# Side-chain preferences of a nanobody modelled against a capsid protein

A tryptophan on one strand of the target, a capsid protein, is the most distinctive residue of the site examined here. The site also takes in strands bearing aromatic, acidic and basic side chains, a proline-containing segment near the N terminus, and a loop that presents a proline and a leucine.

Target sequence: MSRIPTIPKKWANQQIIYKDPTGAKDKYGKQTVTETIINNCVVQLETIYSGTNNDRQVVANAVVFLYASVANPFLKFDKNSQGNKIVFDSVEYTIKRIVDNRDPLSNEVWSYELEVL

Starting nanobody (VHH) sequence: QVQLQESGGGLVQAGGSLRLSCAASGFTRSPSKMGWYRQAPGKEREFVAAIIGLGNTPYADSVKGRFTISRDNAKNTVYLQMNSLKPEDTAVYYCAAQPRSSLGGPTYWGQGTQVTVSS

In silico complex, binder last:
Amino acid sequence: MSRIPTIPKKWANQQIIYKDPTGAKDKYGKQTVTETIINNCVVQLETIYSGTNNDRQVVANAVVFLYASVANPFLKFDKNSQGNKIVFDSVEYTIKRIVDNRDPLSNEVWSYELEVL
Amino acid sequence: QVQLQESGGGLVQAGGSLRLSCAASGFTRSPSKMGWYRQAPGKEREFVAAIIGLGNTPYADSVKGRFTISRDNAKNTVYLQMNSLKPEDTAVYYCAAQPRSSLGGPTYWGQGTQVTVSS
Repeated sequence: MSRIPTIPKKWANQQIIYKDPTGAKDKYGKQTVTETIINNCVVQLETIYSGTNNDRQVVANAVVFLYASVANPFLKFDKNSQGNKIVFDSVEYTIKRIVDNRDPLSNEVWSYELEVL
Repeated sequence: QVQLQESGGGLVQAGGSLRLSCAASGFTRSPSKMGWYRQAPGKEREFVAAIIGLGNTPYADSVKGRFTISRDNAKNTVYLQMNSLKPEDTAVYYCAAQPRSSLGGPTYWGQGTQVTVSS
């Protein structure tokens, strides 16, 4: 029996808005998006750097953790999700990198980490 | 180059304890998941325990309450404390780690360490 790892529900007490482009534009030429409220997530505000001390670049300002057992909804993320926007605490971020944590035996995704800037 | 080095296996009598270690090297960032799997002769490899993401620690039902996984982030090392060992715990124990890479990153495996529990 496959068991999807969980976290204590009290840890996952935060919420984001995920903006997924529909591929369509409105009458003013603006890209339309579907907005989804994702409940029961964890957001860690953390500056992530790449490069050397003298030439460092910020690559993320937060990480959003989404666990299959508690996130509502638990959306699937793929390469096409990079560049999409999320909103947390009224601040908009861009998804820069997606890490999937999966069971190597079943290939089932247990959680995502969205590194956002 | 990523390397996982297990240690701490051996022969122990039922009811005894062992502590396995897995030292990880060659990761640019700390792995997103580290864990233990085991394979008994003639059986499929099975999940034992892991530390993932925010530090939560899932266990297989067969070991829950007897085994404890822990991690030393400074040493990039994961441990499996195995208490109240049973002959059914006899297996090769493998360390596994997943890097923080974009979608579909590989899982790295150690060479395995033998645990034998005699009655």

All structures and binding outcomes described here come from computation rather than experiment. Residues are numbered sequentially along each chain, without an antibody numbering scheme. Every mutation is in the binder, and each trial is built on and compared with the incumbent, the best design up to that point.

## The tryptophan patch and the CDR3 contacts

Trial 1 makes Lys33Met in CDR1, where the lysine rests against target Trp110. Predicted affinity following this mutation turns out higher, and the variant becomes the incumbent. The methionine keeps the Trp110 contact and also reaches target Ile4, although hydrogen bonds from binder Asn56 and Gln98 to target Tyr67 and Asp100 are lost. A flexible, uncharged chain probably suits this nonpolar patch because it avoids the cost of partly burying a charge.

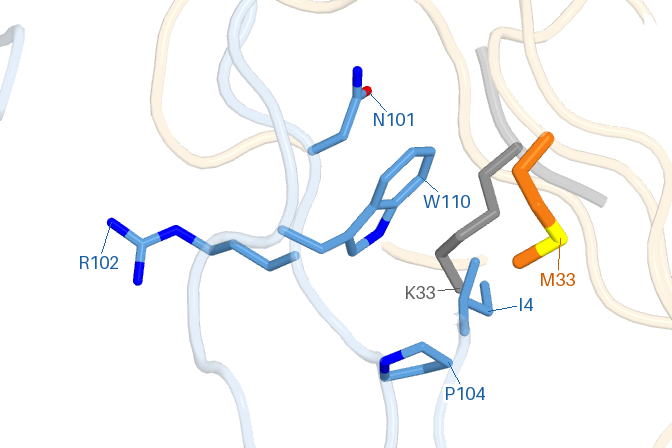
Lys33Met, with the old side chain in gray, the new one in orange, and target residues including Ile4, Pro104 and Trp110 in blue. These views use one predicted model apiece and draw its polar contacts as dashes; the text goes by what most predictions agree on, which may be fewer bonds.

Trial 2 makes Leu103Tyr in CDR3. The leucine lies against target Asp78, Lys79, Ile98 and Asp100, and its backbone hydrogen-bonds to that of Ile98. There is reason to expect that the mutation leaves binding about the same, so the incumbent stays. The tyrosine retains only the Lys79 contact, and the contacts do not explain why this costs so little.

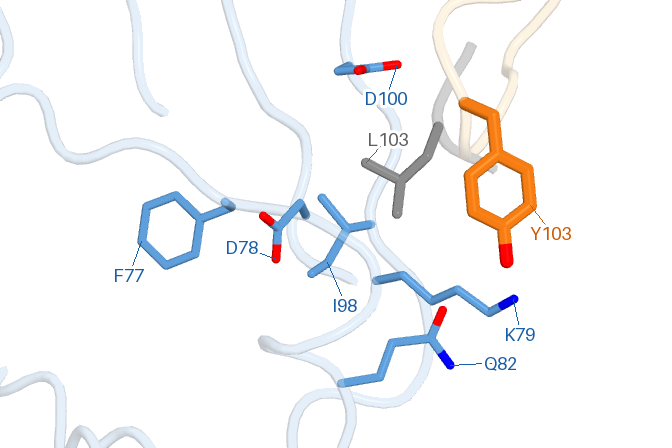
Leu103Tyr beside target Asp78, Lys79, Ile98 and Asp100.

Trial 3 makes Arg100Met in CDR3, where the arginine forms a salt bridge with target Glu113 and a backbone hydrogen bond to target Arg97. With this mutation, the binder is predicted to hold the target far more loosely, and the arginine is kept. The variant cannot be placed reliably on the target, so its contacts are unknown. Methionine cannot form the salt bridge, which is a likely cause.

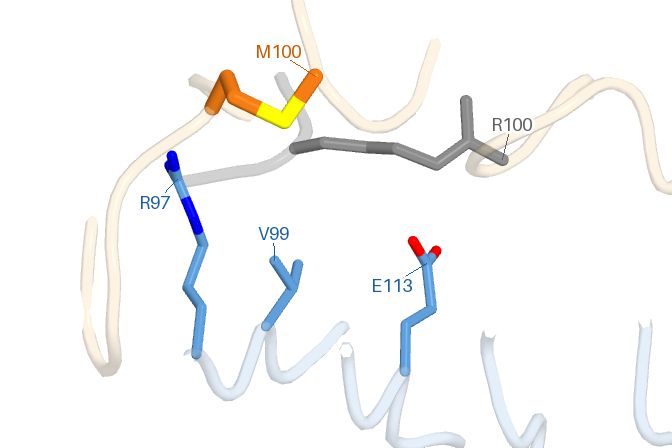
Arg100Met with target Arg97, Val99 and Glu113.

## The surfaces facing CDR1 and CDR2

Trial 4 combines Arg29Glu in CDR1 with Asn56Ile in CDR2. The arginine pairs with target Glu115 but sits close to the like charge of target Arg97. The asparagine contacts target Ile7 and Trp11 and hydrogen-bonds to the backbone of target Thr6. All told, the double variant is computed to bind far more strongly, and both mutations join Met33 in the incumbent.

Binder Glu29 now forms a salt bridge with target Arg97, while binder Ile56 settles against target Ile7 and Tyr67. Nearby packing shifts too, bringing binder Met33 onto target Pro104 and binder Ile52 onto target Ile4 and Asn101. Replacing repulsion with attraction and improving the nonpolar fit may both help, but their shares cannot be separated.

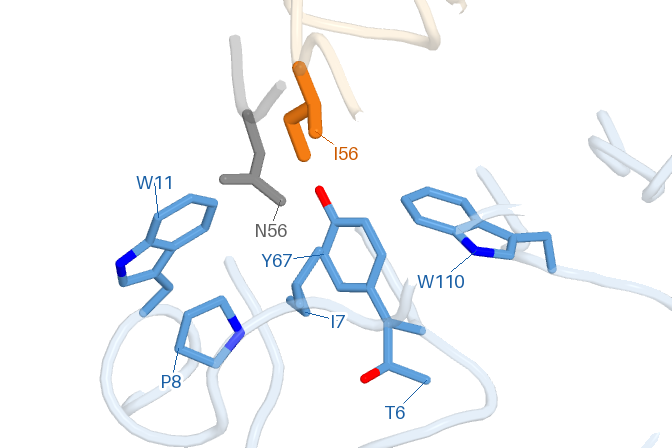
Asn56Ile among target Thr6, Ile7, Trp11 and Tyr67.

Trial 5 makes Ile56Arg, replacing the isoleucine that touches target Ile7 and Tyr67. Modelled affinity following the mutation turns out lower, and the incumbent stands. The arginine leaves both partners for target Trp11, and binder Ile52 and Pro58 lose contact with target Ile4. A long, charged chain seems to fit this hydrophobic surface less well than a compact, branched one.

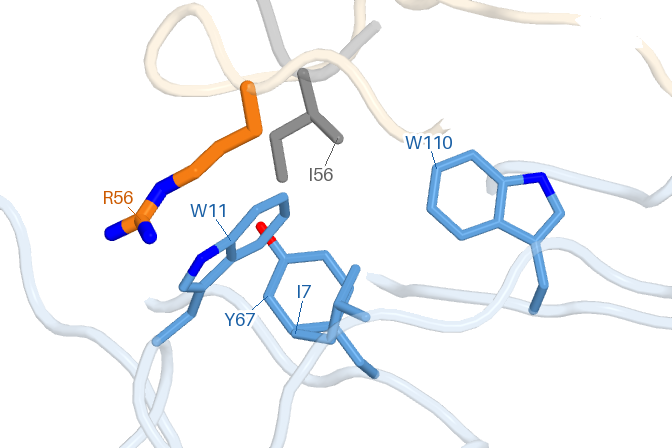
Ile56Arg with target Ile7, Trp11, Tyr67 and Trp110.

Trial 6 pairs Ile52Arg with Tyr59Thr, both in CDR2. The isoleucine sits against target Ile4, Asn101 and Trp110, whereas the tyrosine only grazes target Pro5. There is reason to expect that the pair makes binding much weaker, and neither is kept. The arginine stays on Trp110 and hydrogen-bonds to Asn101, and the threonine makes no lasting contact. Target Ile4 loses its packing with binder positions 47, 52 and 58, which may explain the drop, though neither mutation is isolated.

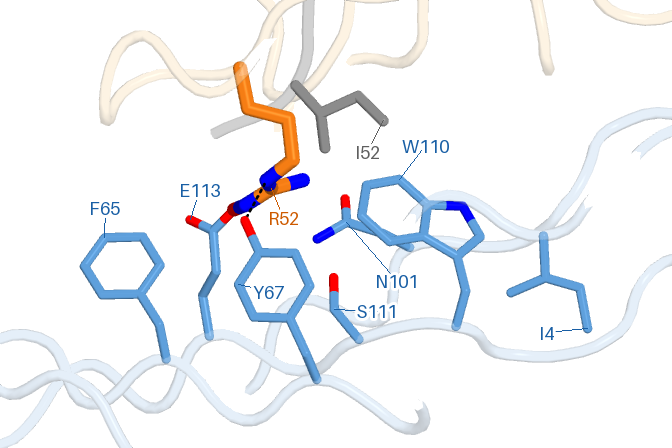
Ile52Arg near target Ile4, Asn101 and Trp110.

Trial 7 combines Gly53Tyr in CDR2 with Ser101His in CDR3. The glycine lies just within reach of target Glu113, and the serine has no stable partner. With these mutations, the binder is expected to hold the target far more loosely, so both are set aside. The tyrosine meets target Phe65, and the histidine brushes target Arg97 and Val99. Binder Ile52 and Leu54 both lose contacts, suggesting that a ring between them crowds the loop, although the histidine may also contribute.

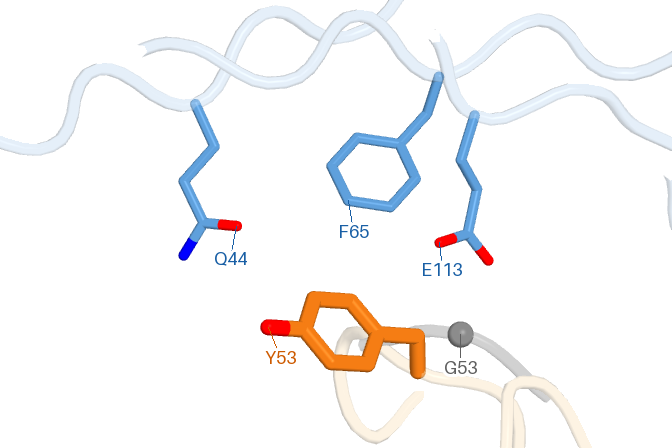
Gly53Tyr with target Gln44, Phe65 and Glu113.

Trial 8 makes Tyr59Trp at the CDR2 position that skims target Pro5. All told, this variant is predicted to bind about as well as the incumbent, which remains in place. The tryptophan is equally peripheral, and binder Leu54 loses its contact with target Gln44. One aromatic ring can apparently stand in for another here.

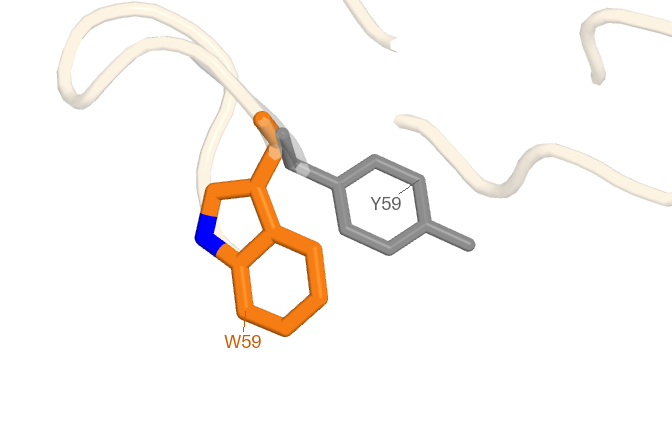
Tyr59Trp, with no target residue near enough to be drawn.

## CDR2 and CDR3 along the target's strands and loops

Trial 9 combines Gly53Arg with Arg100Lys. The glycine lightly touches target Glu113. In the present incumbent, binder Arg100 bridges target Glu113 and Glu115, rests on target Val99 and lies near target Arg97. Computed affinity following the two mutations turns out far lower, and neither is carried forward.

Binder Arg53 forms salt bridges with target Glu46 and Glu113, while binder Lys100 keeps only the bridge to Glu115. Binder Ile52 and Leu54 lose the same contacts as in trial 7. Crowding in CDR2, the shorter reach of lysine, or both may outweigh the new ion pairs.

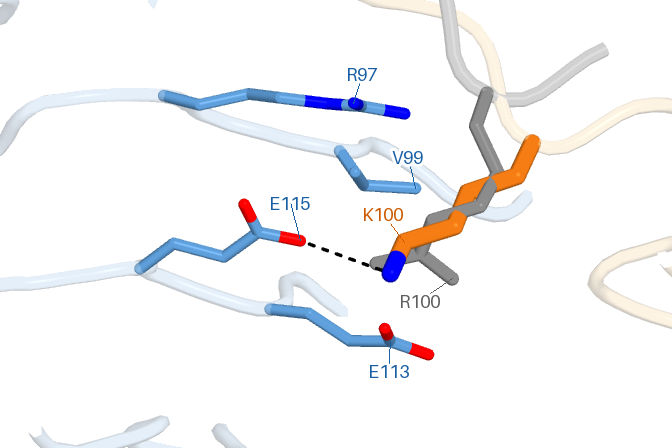
Arg100Lys beside target Arg97, Val99, Glu113 and Glu115.

Trial 10 makes Gln98Glu in CDR3, where the glutamine lies against target Arg102 and hydrogen-bonds to its backbone. There is reason to expect much weaker binding, and the glutamine stays. The glutamate preserves both interactions, so its own contacts do not explain the result. Partly burying a negative charge near target Asp100 may be costly, and binder Phe47, Ile52 and Pro58 also come away from target Ile4.

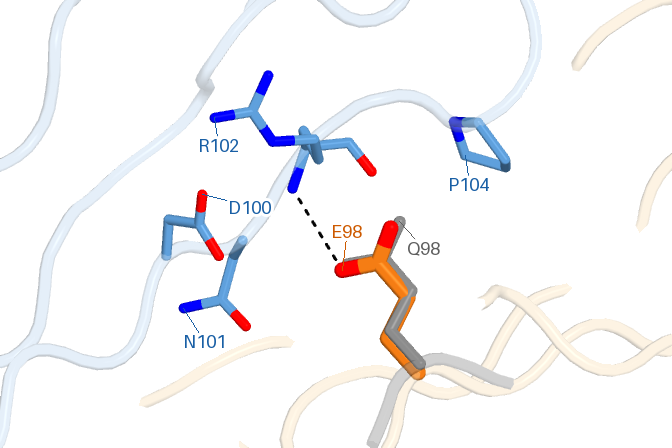
Gln98Glu with target Asp100, Asn101, Arg102 and Pro104.

Trial 11 makes Tyr59Asn, again replacing the ring that grazes target Pro5. With this mutation, the binder is modelled as binding more loosely, and the incumbent is retained. The asparagine makes the same marginal contact, and binder Leu54 leaves target Gln44 just as it does with tryptophan at this position. The contacts offer no clear cause, though an aromatic residue here may support the binder's own structure.

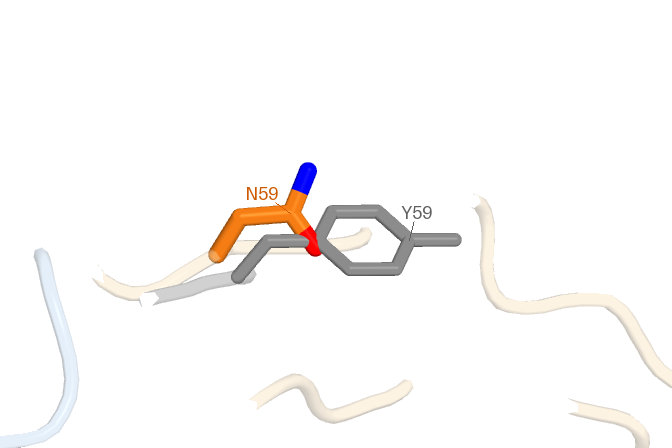
Tyr59Asn, shown without target residues because none lies close enough.

Trial 12 makes Gly104Leu in CDR3, where the glycine backbone hydrogen-bonds to target Asp100. All told, the variant is expected to bind much as the incumbent does, and it is not adopted. The hydrogen bond persists and the leucine adds no packing, consistent with a position that acts through its main chain.

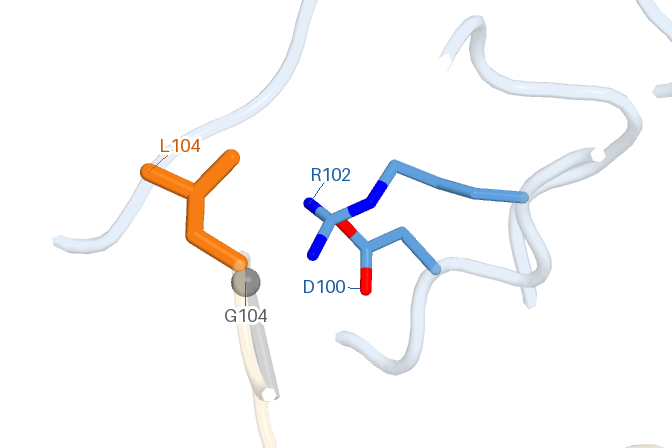
Gly104Leu next to target Asp100 and Arg102.

Trial 13 makes Pro58Leu in CDR2, where the proline nestles against target Ile4, Pro5 and Trp110. Predicted affinity following the mutation turns out far lower, so the proline stays. The leucine touches target Pro5 and Ile7 but leaves Ile4 and Trp110, while binder Ile52 and Ile56 also lose packing. The compact, rigid ring probably helps organize this nonpolar cluster in a way that leucine cannot.

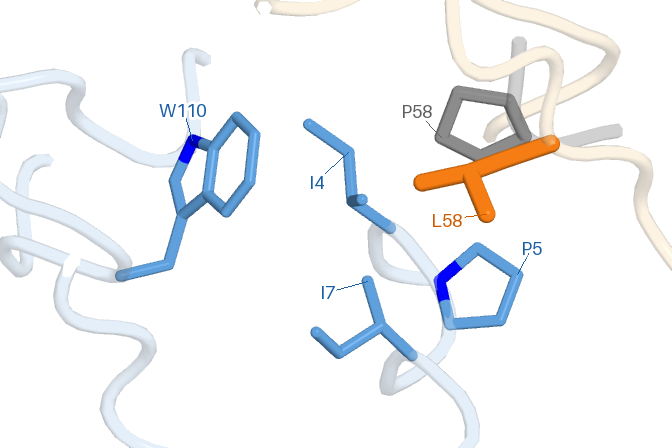
Pro58Leu among target Ile4, Pro5, Ile7 and Trp110.

Trial 14 combines Ile52Arg with Arg100Gln. The isoleucine contacts target Ile4, Asn101 and Trp110, and the original arginine pairs with target Glu113 and Glu115. There is reason to expect that the combination makes binding far weaker, and the incumbent holds. No dependable model of the complex emerges. Charge added to a nonpolar cluster and charge removed beside the glutamates are both plausible causes, in keeping with trials 6 and 3.

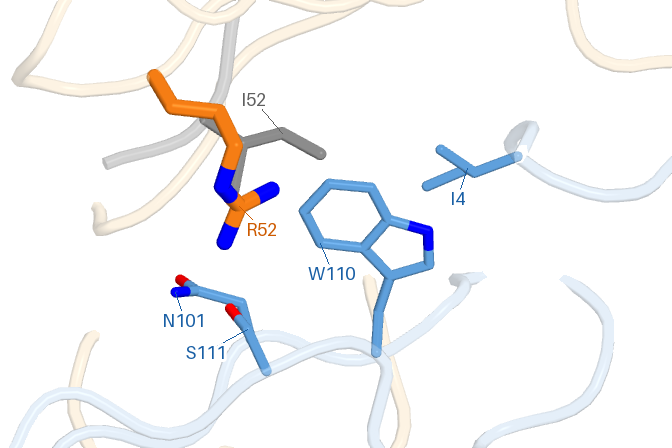
Ile52Arg, laid onto the earlier design's pose, with target Ile4, Asn101, Trp110 and Ser111.

## Around the target's Pro104 loop

Trial 15 makes Gln98Trp, replacing the glutamine that touches target Arg102 and bonds to its backbone. With this mutation, the binder is predicted to hold the target more loosely, and the glutamine is kept. The tryptophan preserves the hydrogen bond and lies against target Asn101 and Pro104. However, binder Met33 shifts off Pro104, and binder Ile52 leaves target Ile4 and Asn101. The large ring seems to gain its contacts at its neighbours' expense.

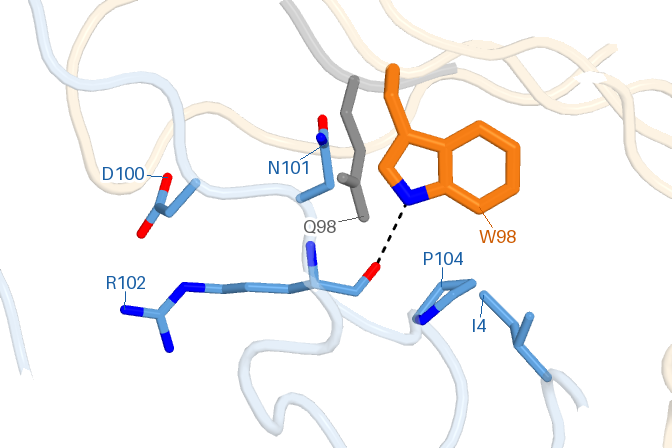
Gln98Trp beside target Asn101, Arg102 and Pro104.

Trial 16 makes Met33Gly in CDR1, where the methionine now rests on target Pro104. All told, this variant is computed to bind more weakly, and the incumbent stays. The glycine scarcely reaches target Asn101. Binder Phe47 and Ala50 gain contact with target Trp110, while binder Phe47 and Ile52 lose target Ile4. This rearrangement probably fails to make up for the missing side chain.

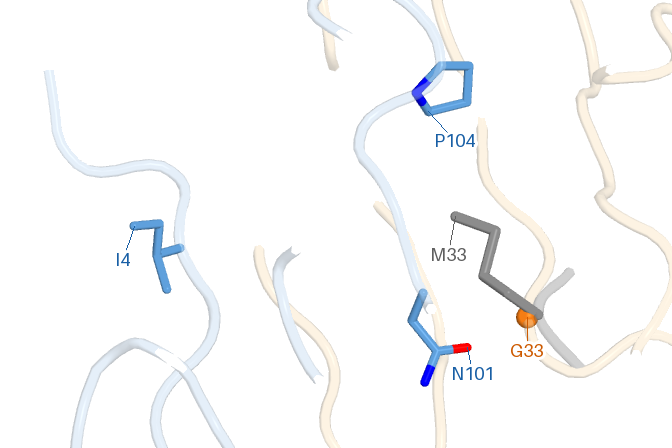
Met33Gly with target Ile4, Asn101 and Pro104.

Trial 17 makes Met33Tyr at the same contact with target Pro104. Modelled affinity following the mutation turns out lower, so the methionine remains. The tyrosine keeps Pro104 and adds target Ile4, so the contacts alone do not account for the decline. Taken with lysine and glycine, it suggests a preference for a flexible, nonpolar chain of moderate size.

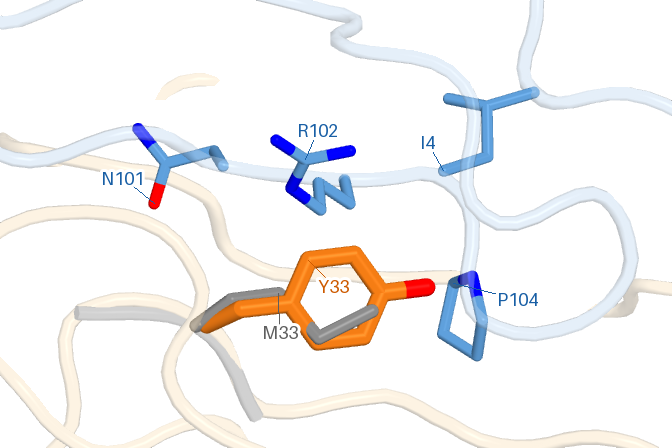
Met33Tyr near target Ile4, Asn101, Arg102 and Pro104.

Trial 18 combines Gln98Tyr and Arg100Tyr in CDR3. The glutamine engages target Arg102, and the arginine bridges target Glu113 and Glu115. There is reason to expect far weaker binding, and neither mutation is kept. The variant's position on the target is too uncertain to assign contacts. Added bulk at binder position 98 and lost charge at position 100 would each fit the earlier trials.

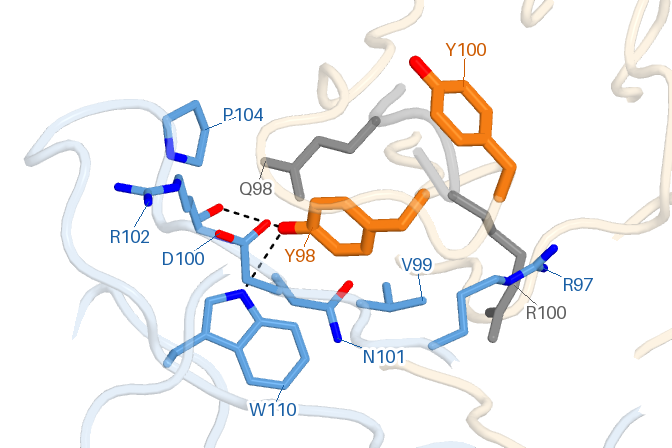
Gln98Tyr and Arg100Tyr with target Arg97, Val99, Asp100, Arg102 and Pro104.

## The assembled interface

The best design of the series is the trial 4 variant, which carries Arg29Glu, Lys33Met and Asn56Ile. It is predicted to bind far more strongly than the starting design, and its interface is modelled with confidence.

Final nanobody sequence: QVQLQESGGGLVQAGGSLRLSCAASGFTESPSMMGWYRQAPGKEREFVAAIIGLGITPYADSVKGRFTISRDNAKNTVYLQMNSLKPEDTAVYYCAAQPRSSLGGPTYWGQGTQVTVSS

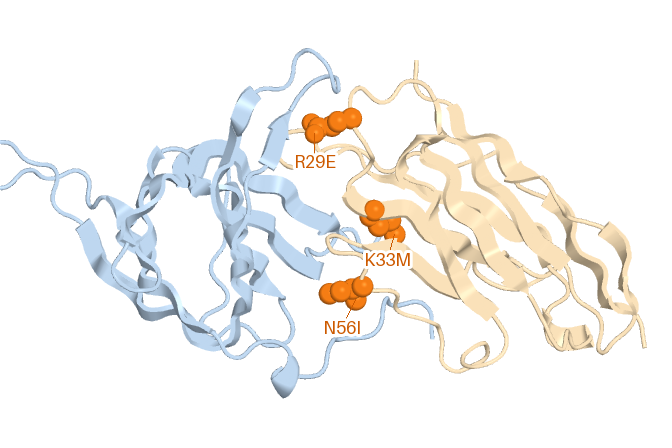
The whole final complex, with the target in pale blue, the binder in pale orange and the side chains that differ from the start as orange spheres.

On the target's charged strands, the predictions favor arginine at binder position 100, facing target Glu113 and Glu115. Every variant lacking it fares far worse, although only methionine is tested alone. They also favor glutamate at binder position 29, opposite target Arg97, together with isoleucine at 56, against target Ile7 and Tyr67. The gain from those two is established only as a pair.

Around target Ile4, Pro104 and Trp110, the predictions favor closely fitted nonpolar side chains: binder Met33, Pro58 and, on less direct evidence, Ile52. Framework residues Tyr37, Phe47 and Trp109 extend the binder's packing, and a neutral glutamine at binder position 98 suits the backbone of target Arg102. There is some latitude elsewhere in the binder, with tryptophan tolerated at 59, tyrosine at 103 and leucine at 104.

The binder changes that the predictions advise against are lysine, glycine or tyrosine at 33, arginine at 56, leucine at 58, asparagine at 59, and an acid or a bulky ring at 98. Arginine at 52 and large residues in place of Gly53 also look unfavorable, though they appear only in double mutants. An added salt bridge or aromatic contact is no assurance of better predicted binding, particularly when the packing around target Ile4 is lost along the way.